# A minibinder against an FAD-binding domain-containing protein

The starting design was a 64-residue minibinder with three helices, set against a loop-rich surface of an FAD-binding domain-containing protein from the Terrabacteria group. Every structure and binding effect described here was computed, not measured.

Target sequence, possibly one domain of the protein: MRDVGLKRGRLYELMHGGRGLLLDQTGRLSVAGWADRVDHVVDESRELDVPAVLLRPDGHVAWVGEDQQDLRVLLPKWFGAAVS

Starting design: HRRITAEDLRAMADIKDEFDERAREGVSEELKRRARRLLERMRRDGVPLLSPGTEEFLERLEAQ

Here is the predicted structure of the unmutated complex.
């Protein structure tokens, strides 16, 4: 199985059924409002040349970037409205 | 083996997004060619996959 390695383990092993995952290499991002549906993993990978990546529950890429407002705009598309 | 770039990740996302948006219209030949090119590039360069389902999806798409 070919997947991305992190300091804490393999990325695939961190995916939980029905949830998204934000792999955040910057440590500056937040999934507040979606934490019930999206896991936030702050870790590093030598295999990824990007600041952060958002994965859909099925493991497909939803977003790549590093800007908090871009992430907040994108999250509702895949995960619905924020919990207020 | 090279690192996964933003270009790799966006290409994966674009193909999957277009498939999801147009699934009931059928898979275009253009989309199949994009999937084939991406899969060939990833295999040639040894780029790791973010999930096992991504490779399987691309293979199914390009084989149609």
């Amino acid at each position: 199985m070919r997947d991305v390695g992190l300091k804490r383990g393999r990325l695939y092993e961190l995916m939980h059924g029905g949830r998204g995952l934000l792999l955040d290499q910057t440590g500056r991002l937040s999934v507040a409002g979606w934490a019930d549906r999206v896991d936030h993993v702050v870790d590093e990978s030598r295999e990824l040349d990007v600041p952060a990546v958002l994965l859909r529950p099925d493991g497909h890429v939803a977003w790549v970037g590093e800007d908090q407002q871009d992430l907040r705009v994108l999250l509702p598309k895949w995960f619905g409205a924020a919990v207020s | 083996h090279r690192r996964i770039t933003a270009e790799d990740l966006r290409a994966m996302a674009d193909i999957k997004d277009e498939f999801d948006e147009r699934a009931r219209e059928g898979v275009s030949e253009e989309l199949k060619r994009r999937a084939r090119r991406l899969l060939e590039r990833m295999r040639r360069d040894g780029v790791p996959l973010l999930s096992p389902g991504t490779e399987e999806f691309l293979e199914r798409l390009e084989a149609q």

The binder's N-terminal loop ran along target residues R46 to D49, where binder R3 formed a salt bridge with D49 and binder I4 made backbone hydrogen bonds. From helix 1, L9 and A13 covered target V61, while K16, D17 and D20 gathered around target R56. The binder's loop before helix 3 reached target V4 and L11, and within that helix P52 met target Y12 and F57 rested on target H60.

Each design was made from, and compared with, the best one so far, called the baseline.

## Helix 1 and the binder's loops

Due to R10I and D20E, the predicted interaction was severely undermined. Binder R10 had only grazed target V64, whereas D20 had formed a salt bridge with target R56. The variant could not be placed reliably on the target. A longer acid may have fitted that bridge poorly, or the lost arginine may have mattered, but the effects could not be separated.

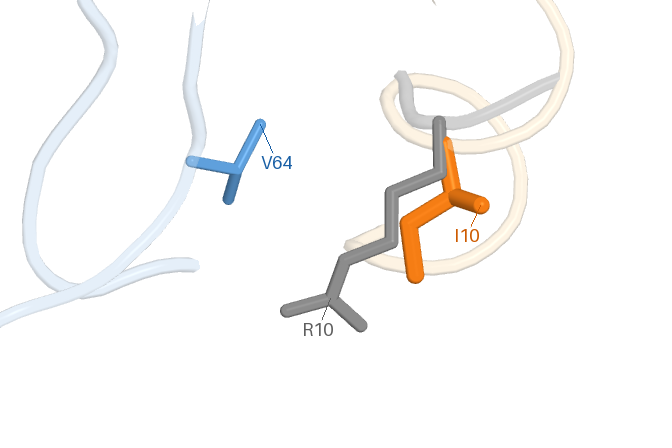
R10I overlaid on the baseline pose near target V64, with the old side chain gray, the new one orange and the target residue blue. Dashes in these pictures mark polar contacts in a single prediction; the text follows the consensus of the predictions, so the two can differ.

The I4H and P48Y variant, modelled with the target, was seemingly a far weaker binder. Binder I4 had lain against target L48, and P48 against target E47, but now no dependable pose emerged. Polar histidine was plausibly a poor neighbour for leucine, although the tyrosine could also have contributed.

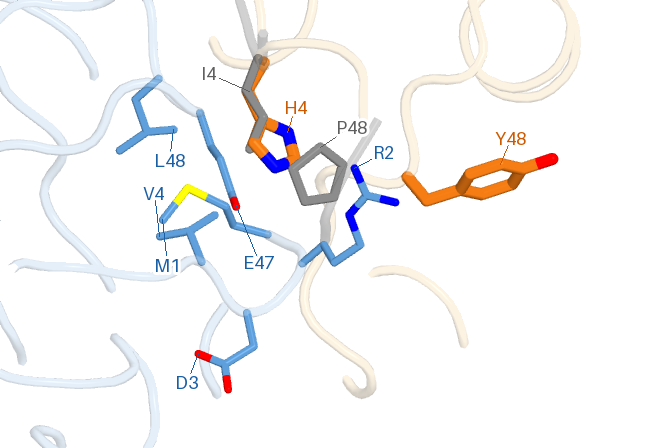
I4H and P48Y, with target M1 to V4, E47 and L48.

Taken together, S51T and E62A were a predicted improvement, and both entered the baseline. Binder S51 had packed against target G59, whereas T51 only brushed G59 and target L11. Position 62, in helix 3, made no lasting contact in either form. Elsewhere, binder R3 gained packing with target L48, and L50 lost its packing with target V4. These contacts did not explain the gain.

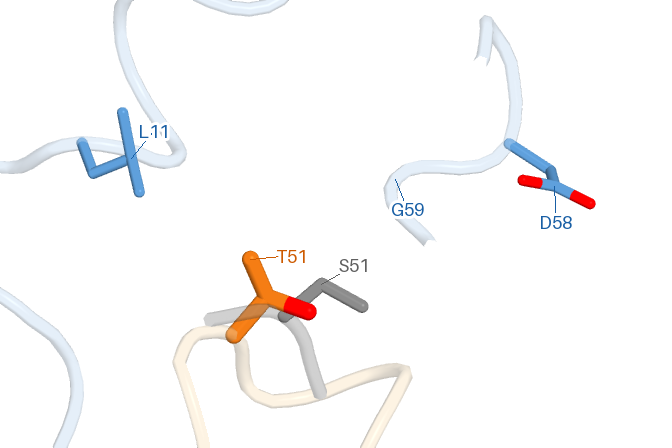
S51T, with target L11, D58 and G59.

Against the target, the T5L and A13G design was predicted to perform far worse than the baseline, and its placement was uncertain. Binder T5 had scarcely reached target V50, while A13 had sat on target V61. Glycine removes a packing methyl group and tends to loosen helices, a possible cause that was not tested apart from T5L.

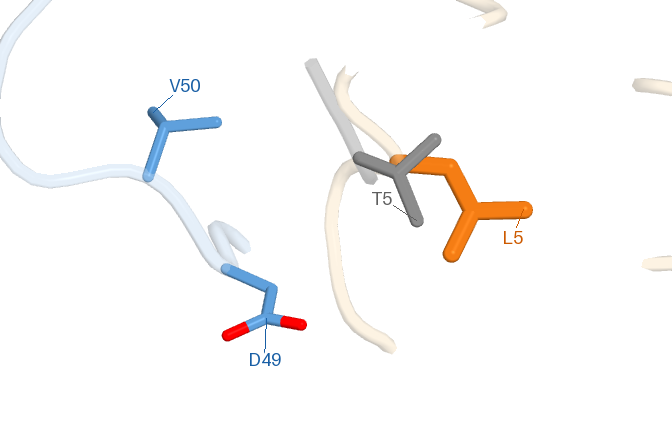
T5L overlaid on the baseline pose, with target D49 and V50.

## Helix 3 and the loop before it

As a result of F57Q, predicted affinity fell sharply. The binder's phenylalanine had rested on target H60, and without it no convincing complex formed. A flat aromatic ring probably suited the histidine better than a flexible, polar amide did.

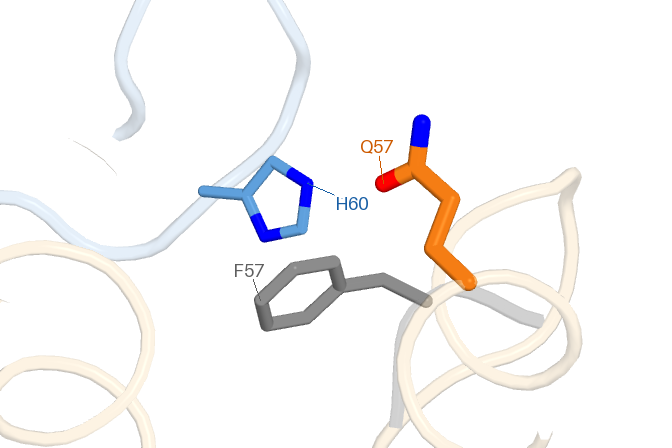
F57Q overlaid on the baseline pose, with target H60.

The L49F substitution boosted predicted affinity and was carried forward. Binder L49 had made no stable contact, but F49 formed backbone hydrogen bonds with target R2 and V4, and binder T51 now packed against target Y12. Since those bonds joined main chain to main chain, the ring may have helped indirectly, by settling the loop alongside the target's N-terminal segment.

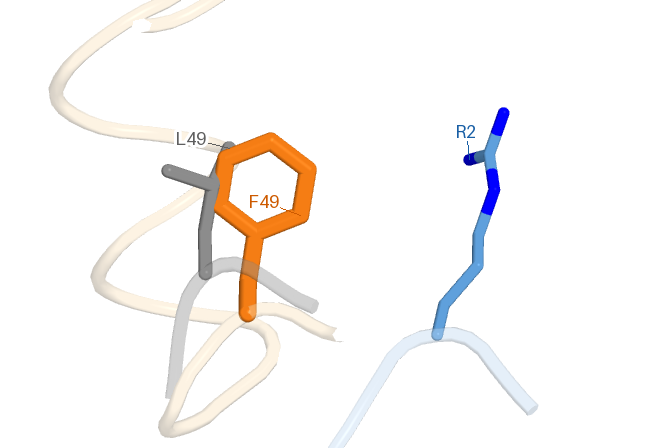
L49F, with target R2.

Due to T54V, the modelled interaction was reinforced, and this design became the baseline. At this helix 3 position, both residues only skimmed target G59 and H60, but binder M12 gained packing against target V61. Valine keeps threonine's branched shape and trades its hydroxyl for a methyl, which may have seated the helices better.

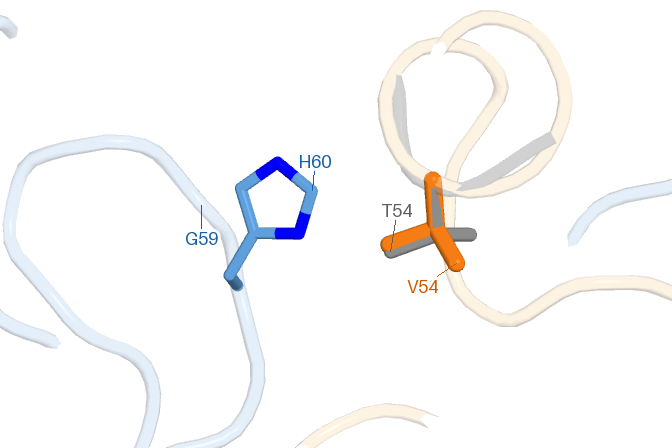
T54V, with target G59 and H60.

Modelled in complex, the F57K variant appeared to be a much weaker binder. Lysine still lay against target H60, and binder K16 gained a salt bridge with target D58. However, K16 stopped packing against target R56, and binder R10 lost a hydrogen bond that it had by then formed to the backbone of target V64. Simply reaching H60 was apparently no substitute for covering it with a ring.

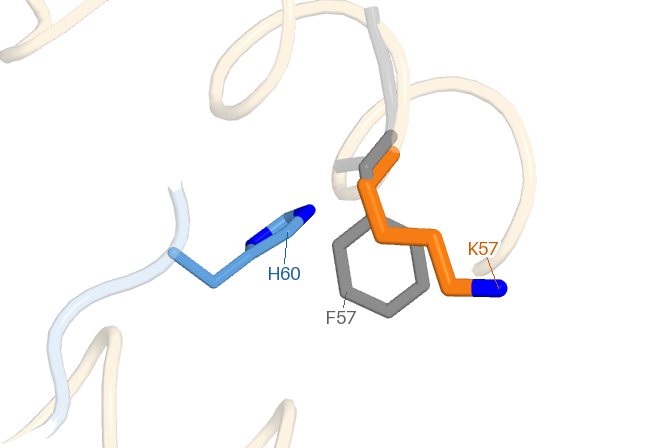
F57K, with target H60.

## The target's loops around D49 and H60

In summary, R3K was a roughly neutral change in the prediction, and the baseline stayed. The binder's arginine had made hydrogen bonds to the backbone of target R46 and L48, plus the salt bridge with D49. Lysine kept only packing along that loop, while binder P48 gained contact with target R2. Those polar bonds therefore seemed dispensable, perhaps because water competes well for such groups.

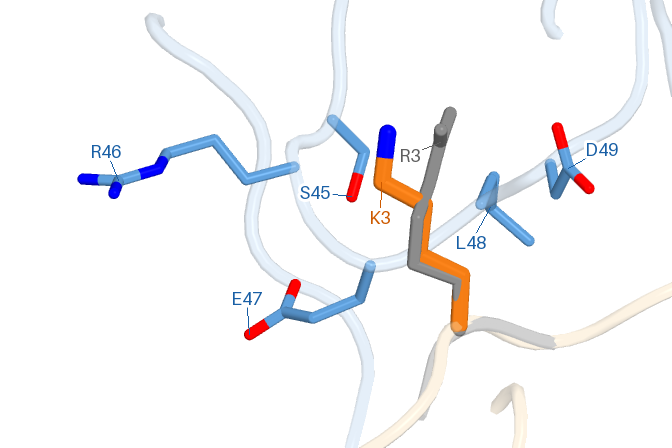
R3K, with target S45 to D49.

The K16F design performed far below the baseline in the prediction. Binder K16 had packed against target H60 and R56, despite sharing the arginine's charge. Phenylalanine touched target H60 and V61 but left R56, and binder R10 lost its hydrogen bond to target V64. Relieving an apparent repulsion may thus have cost useful packing.

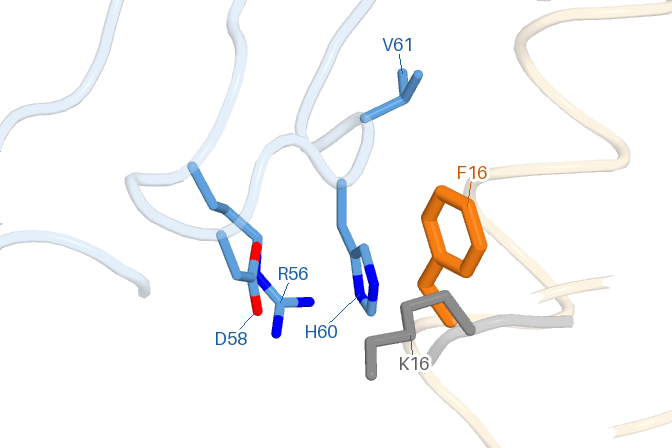
K16F, with target R56, D58, H60 and V61.

As a result of F49D and V54H, computed affinity dropped steeply. Binder D49 kept the backbone bonds to target R2 and V4 and touched M1, while binder H54 bonded to the backbone of target G59 and packed against H60. Yet binder M12 left target V61, and L50 lost the backbone bond it had made with target V4 in the baseline. Either polar replacement could have unsettled the fit, despite the new local contacts.

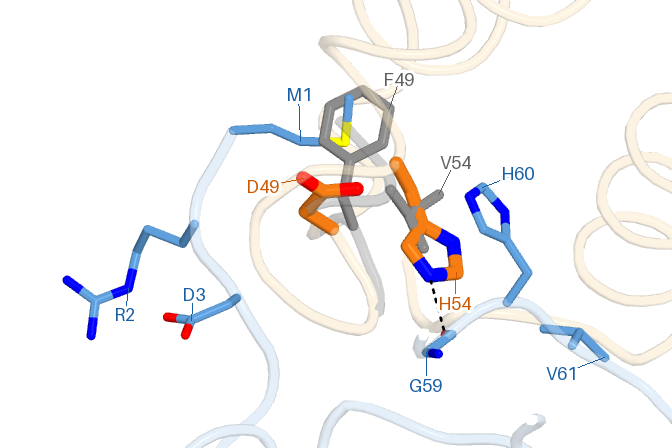
F49D and V54H, with target M1 to D3 and G59 to V61.

The F57Q substitution, repeated on the current baseline, compromised predicted affinity, though by a smaller margin than before. This time glutamine was placed against target H60. As with F57K, binder K16 gained a salt bridge with target D58, and R10 lost its bond to target V64. Binder T51 also left target Y12. Both replacements tried at position 57 suggested a preference for the nonpolar ring.

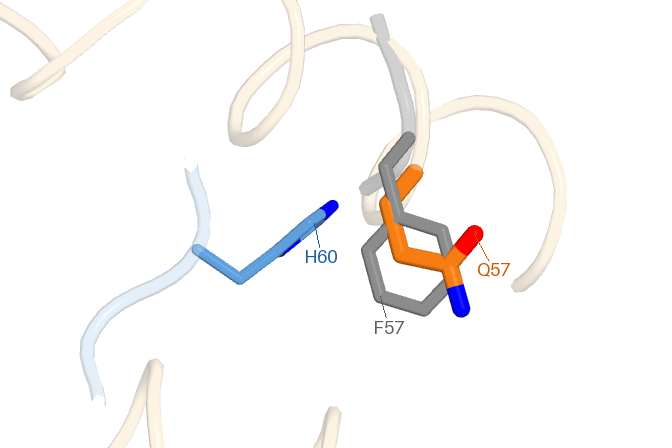
F57Q, with target H60.

With R3P, the predicted interaction was essentially undisturbed, and the baseline was retained. Proline packed against target E47 and D49 without the arginine's hydrogen bonds or salt bridge, and binder L50 lost contact with target L55. Even the positive charge at binder position 3 seemed optional, possibly because the backbone bonds of neighbouring I4 held the loop.

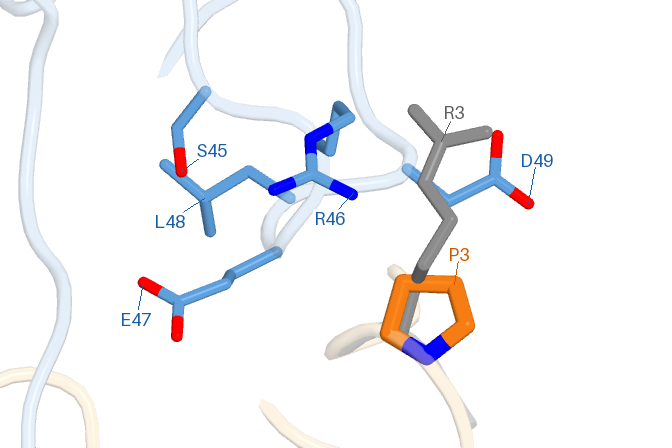
R3P, with target S45 to D49.

## Helix 1 against the target's valines and R56

The L9F variant was seemingly a far weaker binder in the modelled complex. Binder L9 had nestled among target V50, V53, V61 and V64, and phenylalanine reached these and target L48 too. Elsewhere, binder R10 and L50 lost their hydrogen bonds to target V64 and V4, respectively, and T51 left target Y12. The larger ring may have overfilled the site and displaced the binder.

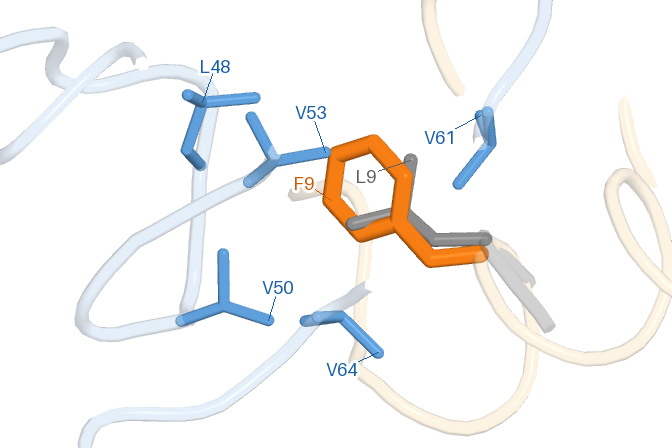
L9F, with target L48, V50, V53, V61 and V64.

For K16H, the prediction amounted to a large setback. Histidine stayed against target H60 and replaced the lysine's packing on target R56 with a hydrogen bond, while binder M12 lost contact with target V61. The short ring probably could not reproduce the fit of lysine's long, flexible chain.

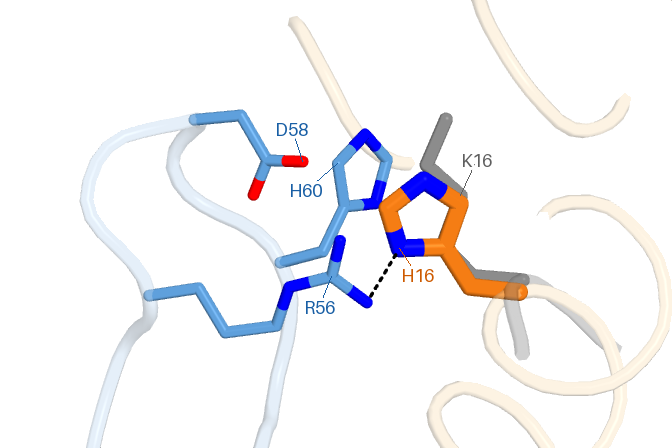
K16H, with target R56, D58 and H60.

Against the target, the D17Y and P48Y design was predicted to perform about on par with the baseline, and it was not adopted. Binder position 17 exchanged its salt bridge with target R56 for packing against target K77 and W78. Binder Y48 kept the proline's contacts with target D3 and E47 and added R2. New packing may have offset the lost bridge. The tolerance of P48Y here also cast suspicion on its earlier partner, I4H, although the backgrounds differed.

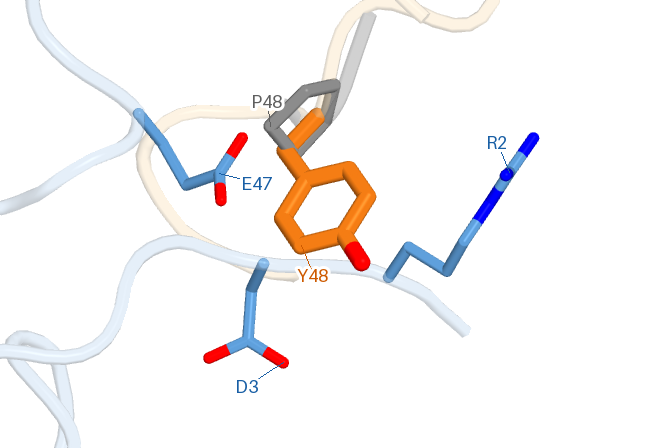
P48Y, with target R2, D3 and E47.

As a result of K16Q, expected affinity decreased greatly. Glutamine packed against target H60 and formed a hydrogen bond with it, but no longer touched target R56. Binder R10 and L50 lost their hydrogen bonds to the target, and M12 left target V61. As with phenylalanine and histidine, the loss suggested that lysine's reach, its charge or both helped position helix 1.

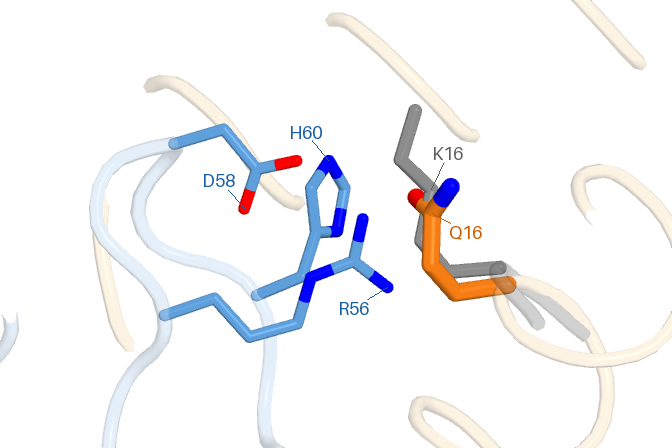
K16Q, with target R56, D58 and H60.

## The interface as a whole

The best design carried L49F, S51T, T54V and E62A. It was predicted to bind far better than the starting design, and its interface was modelled with confidence.

Final design: HRRITAEDLRAMADIKDEFDERAREGVSEELKRRARRLLERMRRDGVPFLTPGVEEFLERLAAQ

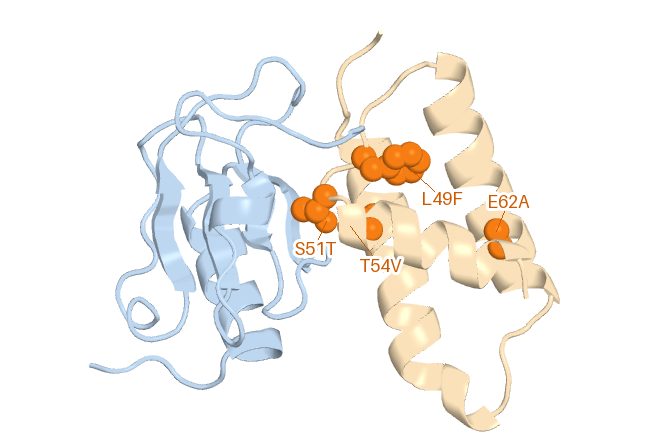
The final complex, with the target pale blue, the binder pale orange and the side chains changed by L49F, S51T, T54V and E62A as orange spheres.

The predictions favored a binder with leucine at position 9 among the target's valines, lysine at 16 against target R56 and H60, and phenylalanine at 57 on target H60. They also favored phenylalanine at binder position 49, whose backbone paired with the target's N-terminal segment, and small, nonpolar valine at 54. Support for keeping binder I4, T5, R10, A13 and D20, and for adopting T51 and A62, came only from paired substitutions. Binder position 3 was permissive, and 17 and 48 accepted tyrosines together.

The predictions argued against a bulky ring at binder position 9, a polar or charged residue at 57, and polar residues at 49 and 54 together. They also argued against replacing binder K16 merely because it lay near a like charge. New hydrogen bonds and salt bridges did not by themselves signal better predicted binding, and often came with lost contacts elsewhere in the interface.